Substitutions in a minibinder against an XcyI family restriction endonuclease

The target is an XcyI family restriction endonuclease from Cyanophyceae, possibly a single domain of it.

Target sequence: MLANHTSILFSSEPDISLLSNQGTTVGVIEVKGGADPAGALERYGAAKKSFESAFRKNSEVRTILVASCITSEVHTRIQNDSTISAYFNLTEILSENSRQYDSFIQEVFSLLQA

Starting binder: NEDEAEEAEVEAIDAGGGALARELRRDALAKFIARGIINIAVLKEFSPKAYEESKDLRDQYKEAVKKGDLKLLMRAVFELNKMVNKVLAQ

Nothing here was measured in a lab: the structures and all effects on binding are a model's predictions.

Step 1. R35W+A41D is predicted to be harmful. On binder helix 2, R35 lies against target F10 and I16 and hydrogen bonds to the backbone of S11 and D15. Tryptophan keeps the packing and adds target L9, but gives up those bonds. Binder D41 finds a hydrogen bond to target Y101, yet leaves F109 and puts a charge beside the nonpolar I105. Either substitution could be responsible, and the starting design remains the parent sequence.

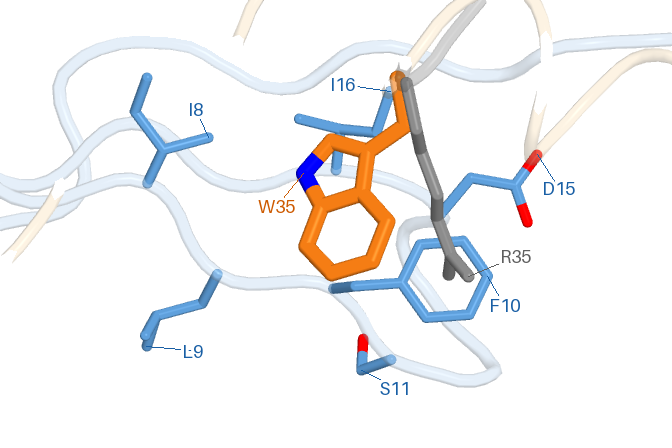
R35W near target F10, S11, D15 and I16, with the old side chain in gray, the new one in orange and target residues in blue. Throughout, dashed lines are the polar contacts of just the one model drawn; the description keeps to bonds found in a majority of the models.

Step 2. E2D+R26E+N81Q leaves predicted binding about unchanged. The binder's shorter D2 lets go of target S11, E26 stays by target G34 and bonds to the backbone of A35, and Q81 still meets target F10. Binder K31 gains a salt bridge to target D15, perhaps offsetting the loss of backbone hydrogen bonds from binder D27 to target G34 and from binder R35 to target S11 and D15. The substitutions are not kept.

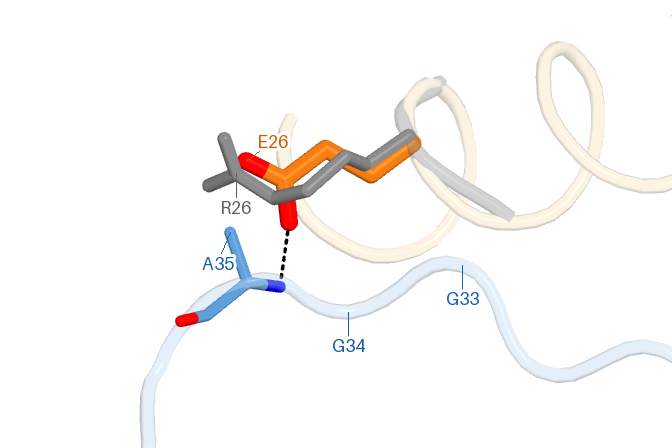
R26E beside target G33, G34 and A35.

Step 3. N39Y+A89Y gives a predicted loss. Binder Y39 touches target F10 as the asparagine did, while Y89, on helix 4, trades a faint contact with target H5 for packing against M1 and L2 and a backbone hydrogen bond. The backbone bonds lost in step 2 go here too, but since that step is neutral, they are an incomplete explanation.

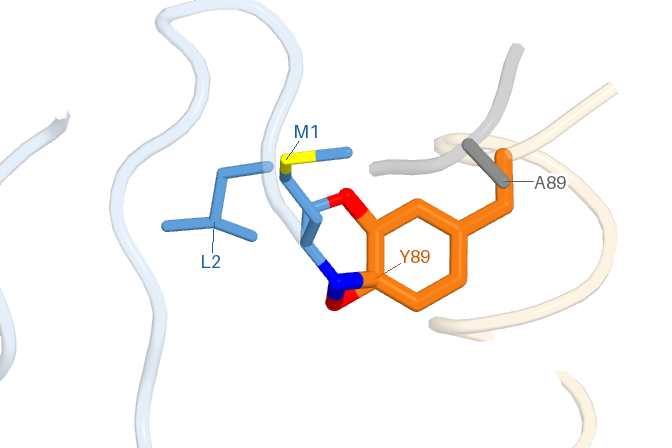
A89Y near target M1 and L2, with the old binder superimposed on the new pose.

Step 4. With E45W+F46L, predicted binding is reduced. In the parent sequence, these helix 2 residues rest against target F109. Tryptophan keeps that contact and reaches target A114, but leucine loses the phenylalanine's hold on M1 and F109. The missing aromatic packing is a plausible cost, and the same D27 and R35 bonds from the binder drop out again.

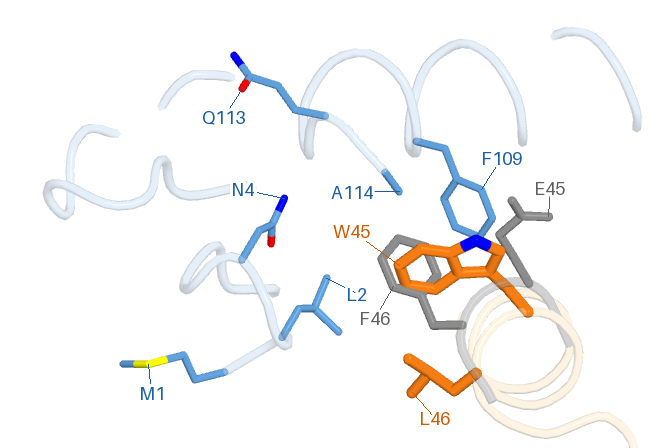
E45W and F46L with target M1, F109 and A114.

Step 5. A5E+E45S is predicted to be neutral. Binder position 5, on helix 1, makes no lasting contact in either form, and S45 still touches target F109, so the glutamate appears dispensable. Helix 4 gains backbone hydrogen bonds with target H5 and I8, while binder I33 and N39 lose packing. The parent sequence stays as it is.

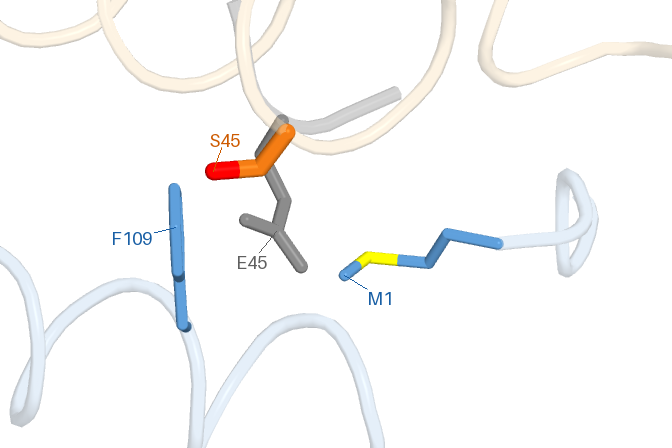
E45S with target M1 and F109.

Step 6. E6K+E45L is predicted to be deleterious. Binder E6 only grazes target S11 and S12, and lysine finds no stable partner. Leucine might seem a natural match for target F109, but it simply keeps the existing contact. Binder E23 and K31 gain polar contacts as D27 and R35 lose some, leaving no clear cause.

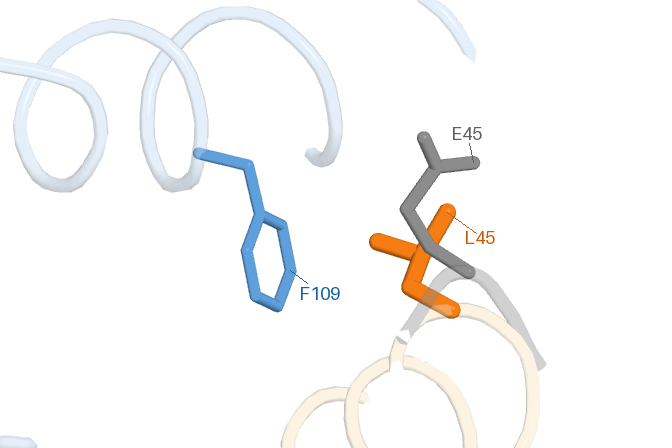
E45L next to target F109.

Step 7. K31R+A34E+E45S brings a large predicted loss. The model cannot place this binder reliably, so there are no new contacts to read. In the parent sequence, K31 lies against target D15 and A34 against target V31. Since E45S is tolerated in step 5 and K31R preserves the charge, the likeliest cause is A34E, which puts a larger, charged group at a nonpolar contact.

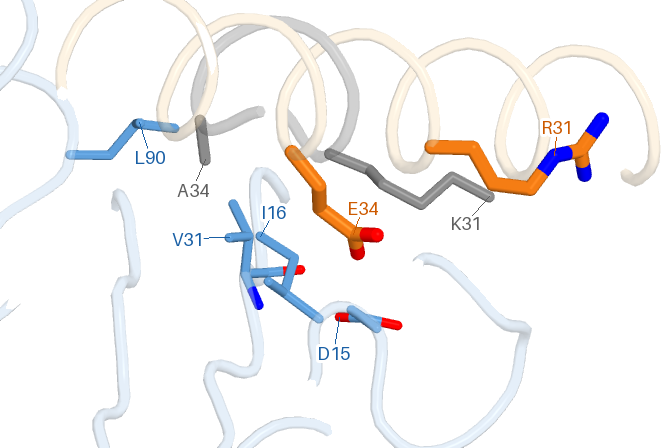
A34E and K31R with target D15, I16, V31 and L90.

Step 8. E2H+I38F is predicted to be very harmful. Binder I38, on helix 2, fits among target I16, F104 and V108. Phenylalanine keeps V108 but otherwise meets target I8, F10, L18 and L112, suggesting that the ring cannot sit where the branched side chain does. Binder H2 loses target S11 and only brushes F10, though losing S11 is tolerated in step 2.

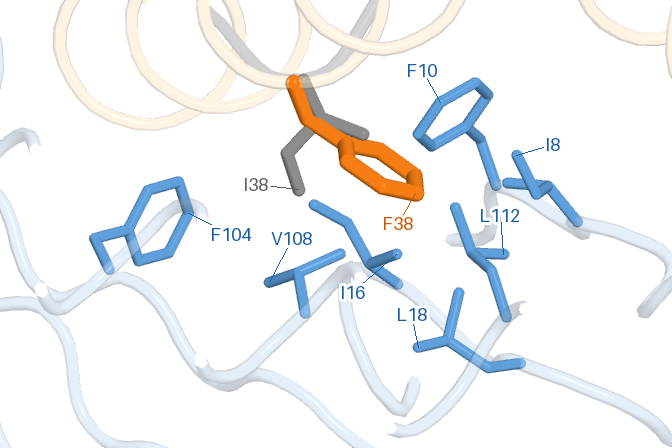
I38F among target I8, F10, I16, L18, F104, V108 and L112.

Step 9. N81E+Q90L reduces predicted binding. On helix 4, E81 still lies against target F10, where a negative charge may suit the ring less than a neutral amide does. At the binder's tip, L90 loses the glutamine's fleeting contact with target A3 and H5. Binder D27 and R35 also shed backbone bonds, so the cause is uncertain.

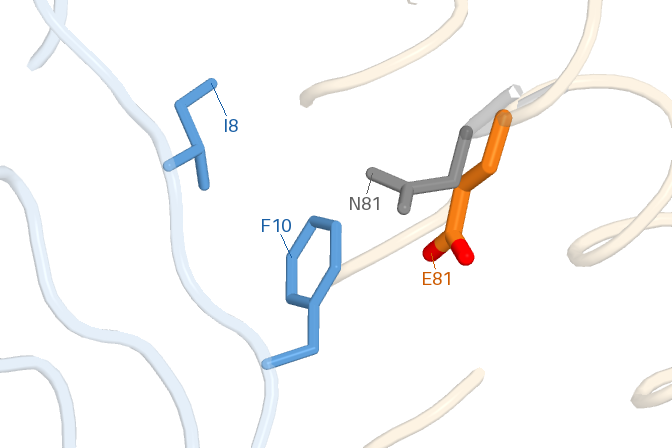
N81E beside target I8 and F10.

Step 10. E45D+F78W is predicted to be beneficial. Binder D45 keeps the contact with target F109, and position 78 on helix 4 has no persistent target contact before or after. The benefit may be indirect: binder V42 now reaches target F109, V77 reaches target F10, and E2 bonds to the backbone of target S12, although I33 leaves target L90. Neither substitution can be credited alone, and both enter the parent sequence.

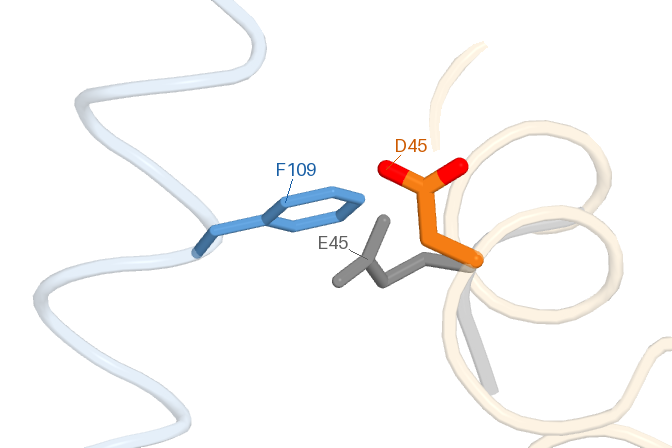
E45D next to target F109.

Step 11. With D27E+A41G+F46I, predicted binding is sharply reduced. Binder E27 preserves the hydrogen bonds to the backbone of target G33 and G34. However, G41 gives up most of alanine's packing against target I105 and F109, and I46 hardly reaches F109. Thinner hydrophobic contact probably matters, and glycine may also destabilize helix 2.

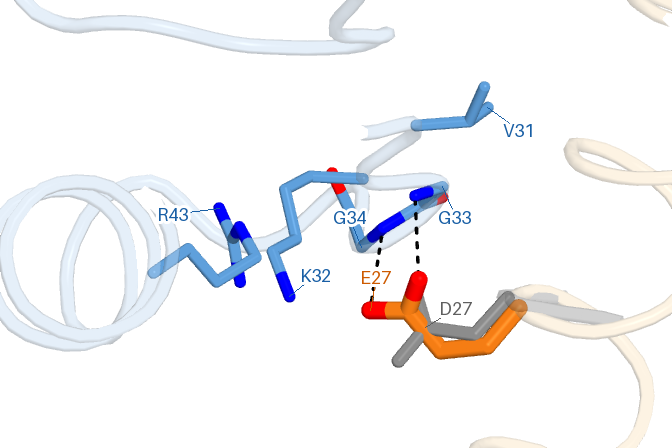
D27E near target K32, G33, G34 and R43.

Step 12. R35E+I38Q is predicted to be strongly deleterious, and no trustworthy bound arrangement emerges. Judging from the parent sequence's contacts, binder E35 would bring a negative charge near target D15, while Q38 would push a polar amide among target I16, F104 and V108. Either could disrupt the middle of the interface.

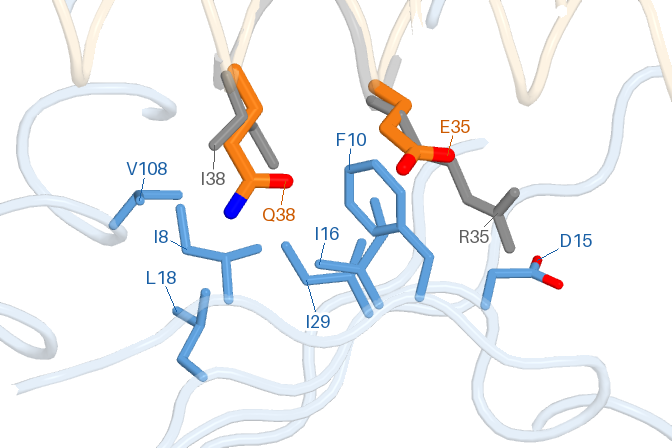
I38Q and R35E overlaid on the earlier design's pose, with target F10, D15, I16 and V108.

Step 13. For E2R+R35E+I37V, the result is a predicted loss. Binder E35 holds on to target F10 but loses I16, and it cannot donate the hydrogen bonds that arginine did. The smaller V37 no longer reaches target I93, and R2 loses target S11 and S12. This binder still docks with R35E, which hints that I38Q contributes much of the damage in step 12.

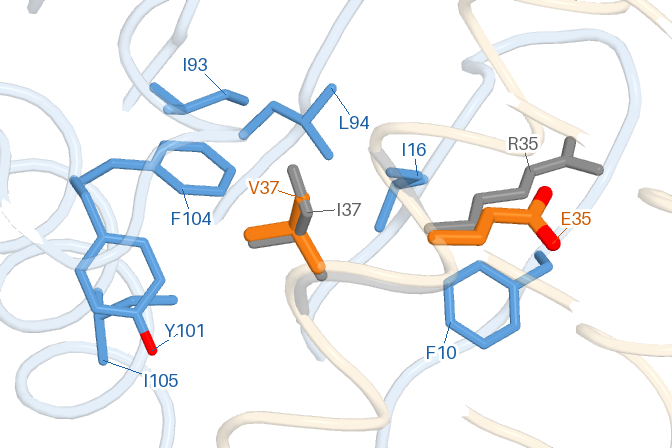
I37V and R35E with target F10, I16, I93, L94, Y101 and F104.

Step 14. With K31P+V42I+N81H, predicted binding is improved. Binder P31 stays against target D15 and I42 against target F109, while H81 spans target I8 as well as F10. Earlier in helix 2, E23 settles onto target G34 and A35 and bonds to the backbone there, even as binder V77, V84 and N85 lose contacts. Proline usually strains a helix, but here it might adjust how helix 2 meets that loop. The effects cannot be separated, and all three substitutions join the parent sequence.

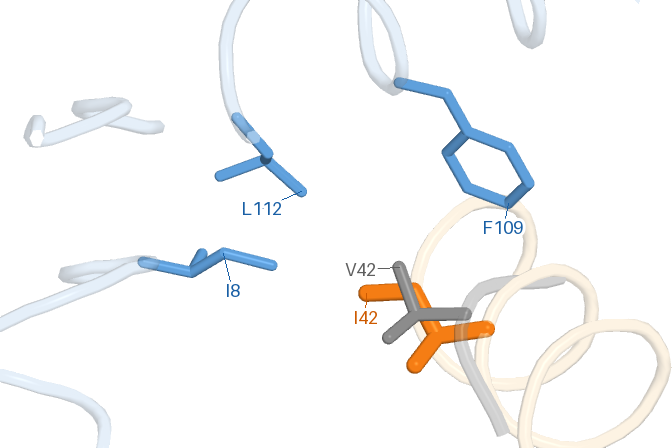
V42I with target I8, F109 and L112.

Step 15. E7A+D27Q+G68N is predicted to be harmless. Binder positions 7 and 68 have no regular target partner either way. Q27 only skims target G33 and G34, where aspartate made backbone hydrogen bonds, so those bonds appear dispensable, perhaps because binder E23 now holds the same loop. The parent sequence is retained.

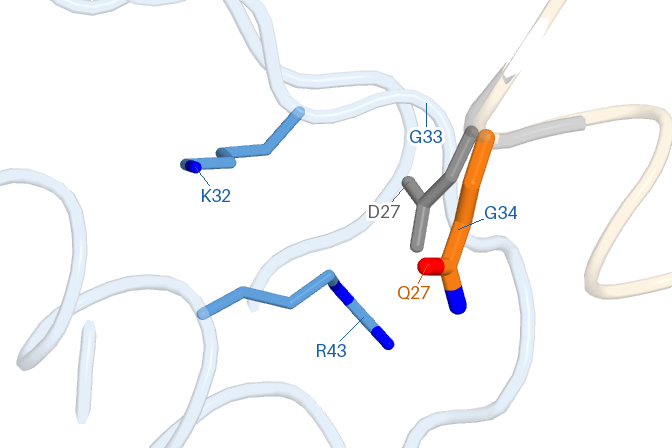
D27Q near target K32, G33, G34 and R43.

Step 16. R26H+R35K leads to a predicted loss. Binder K35 keeps the charge and the packing against target F10 and I16 but not the backbone bonds, suggesting that charge alone does not replace arginine. H26 bonds to the backbone of target G33 but leaves A35. Nearby, binder E23 loses some loop packing and its salt bridge to target R43, so either site could explain the result.

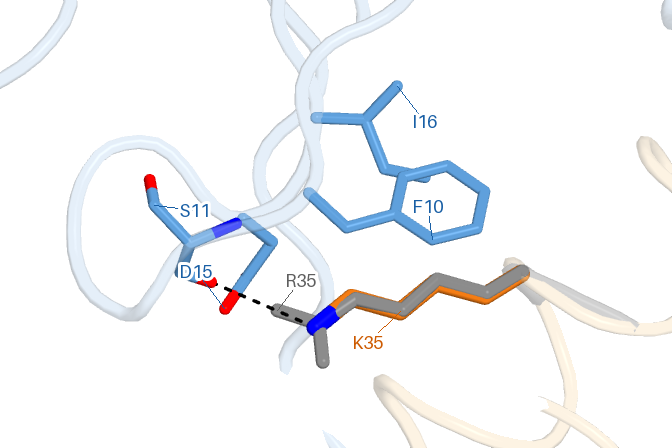
R35K with target F10, S11, D15 and I16.

Step 17. E23L+A41Q is predicted to be highly deleterious. Binder E23 hydrogen bonds to the backbone of target A35 and D36 and pairs with R43; leucine can do neither and merely touches D36. Binder Q41 gains a bond to target Y101 and contact with F109, but binder I37 loses target L94. The lost polar anchor and crowding at position 41 are both plausible causes.

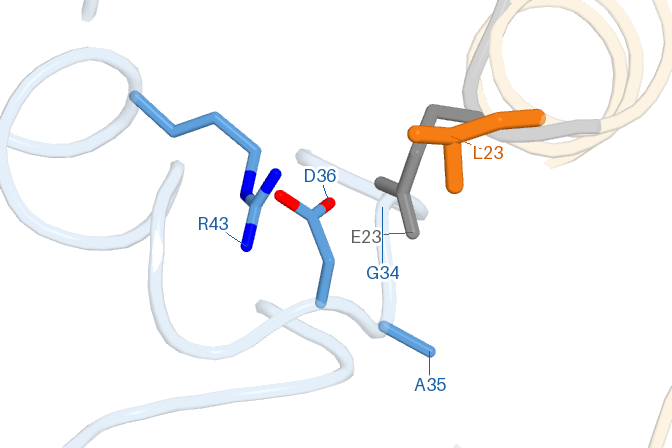
E23L beside target G34, A35, D36 and R43.

Step 18. I38Q+N85Q greatly reduces predicted binding, and the model finds no dependable way to dock it. Binder N85 has no lasting target contact in the parent sequence, whereas I38 nestles among target I16, F104 and V108. As in step 12, a polar group in that hydrophobic patch is the probable cause.

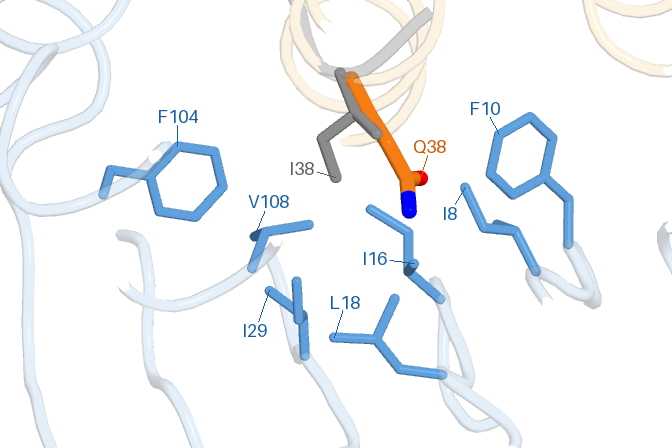
I38Q overlaid on the earlier design's pose, with target I16, F104 and V108.

The best design overall comes from step 14. It carries K31P+V42I+E45D+F78W+N81H, has a confidently modelled interface and is predicted to bind better than the start.

Final binder: NEDEAEEAEVEAIDAGGGALARELRRDALAPFIARGIINIAILKDFSPKAYEESKDLRDQYKEAVKKGDLKLLMRAVWELHKMVNKVLAQ

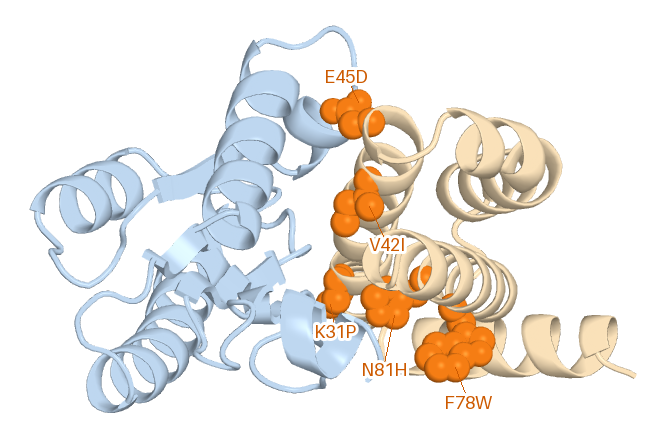
The whole final complex, with the target in pale blue, the binder in pale orange and side chains that differ from the start as orange spheres.

The predictions favor a binder whose helix 2 presents a closely fitted hydrophobic face. That means isoleucine at 38 for target I16, F104 and V108, isoleucine at 37 for target I93, L94, Y101 and F104, and alanines at 34 and 41 against target V31 and I105. Around target F109, they favor a branched residue at binder position 42, phenylalanine at 46 and a polar residue such as aspartate at 45. From helix 4, H81 covers target I8 and F10.

Polar anchors complete the modelled interface: binder E23 for the target's G34 to D36 loop and R43, and binder R35 for the backbone of target S11 and D15. Binder D27 looks more negotiable, and proline is accommodated at 31. Because substitutions were always combined, these preferences are inferences, but the predictions argue against a polar or aromatic residue at 38, a charge at 34, bulky hydrophobic residues at 45, and replacing the binder's E23, R35, A41 or F46.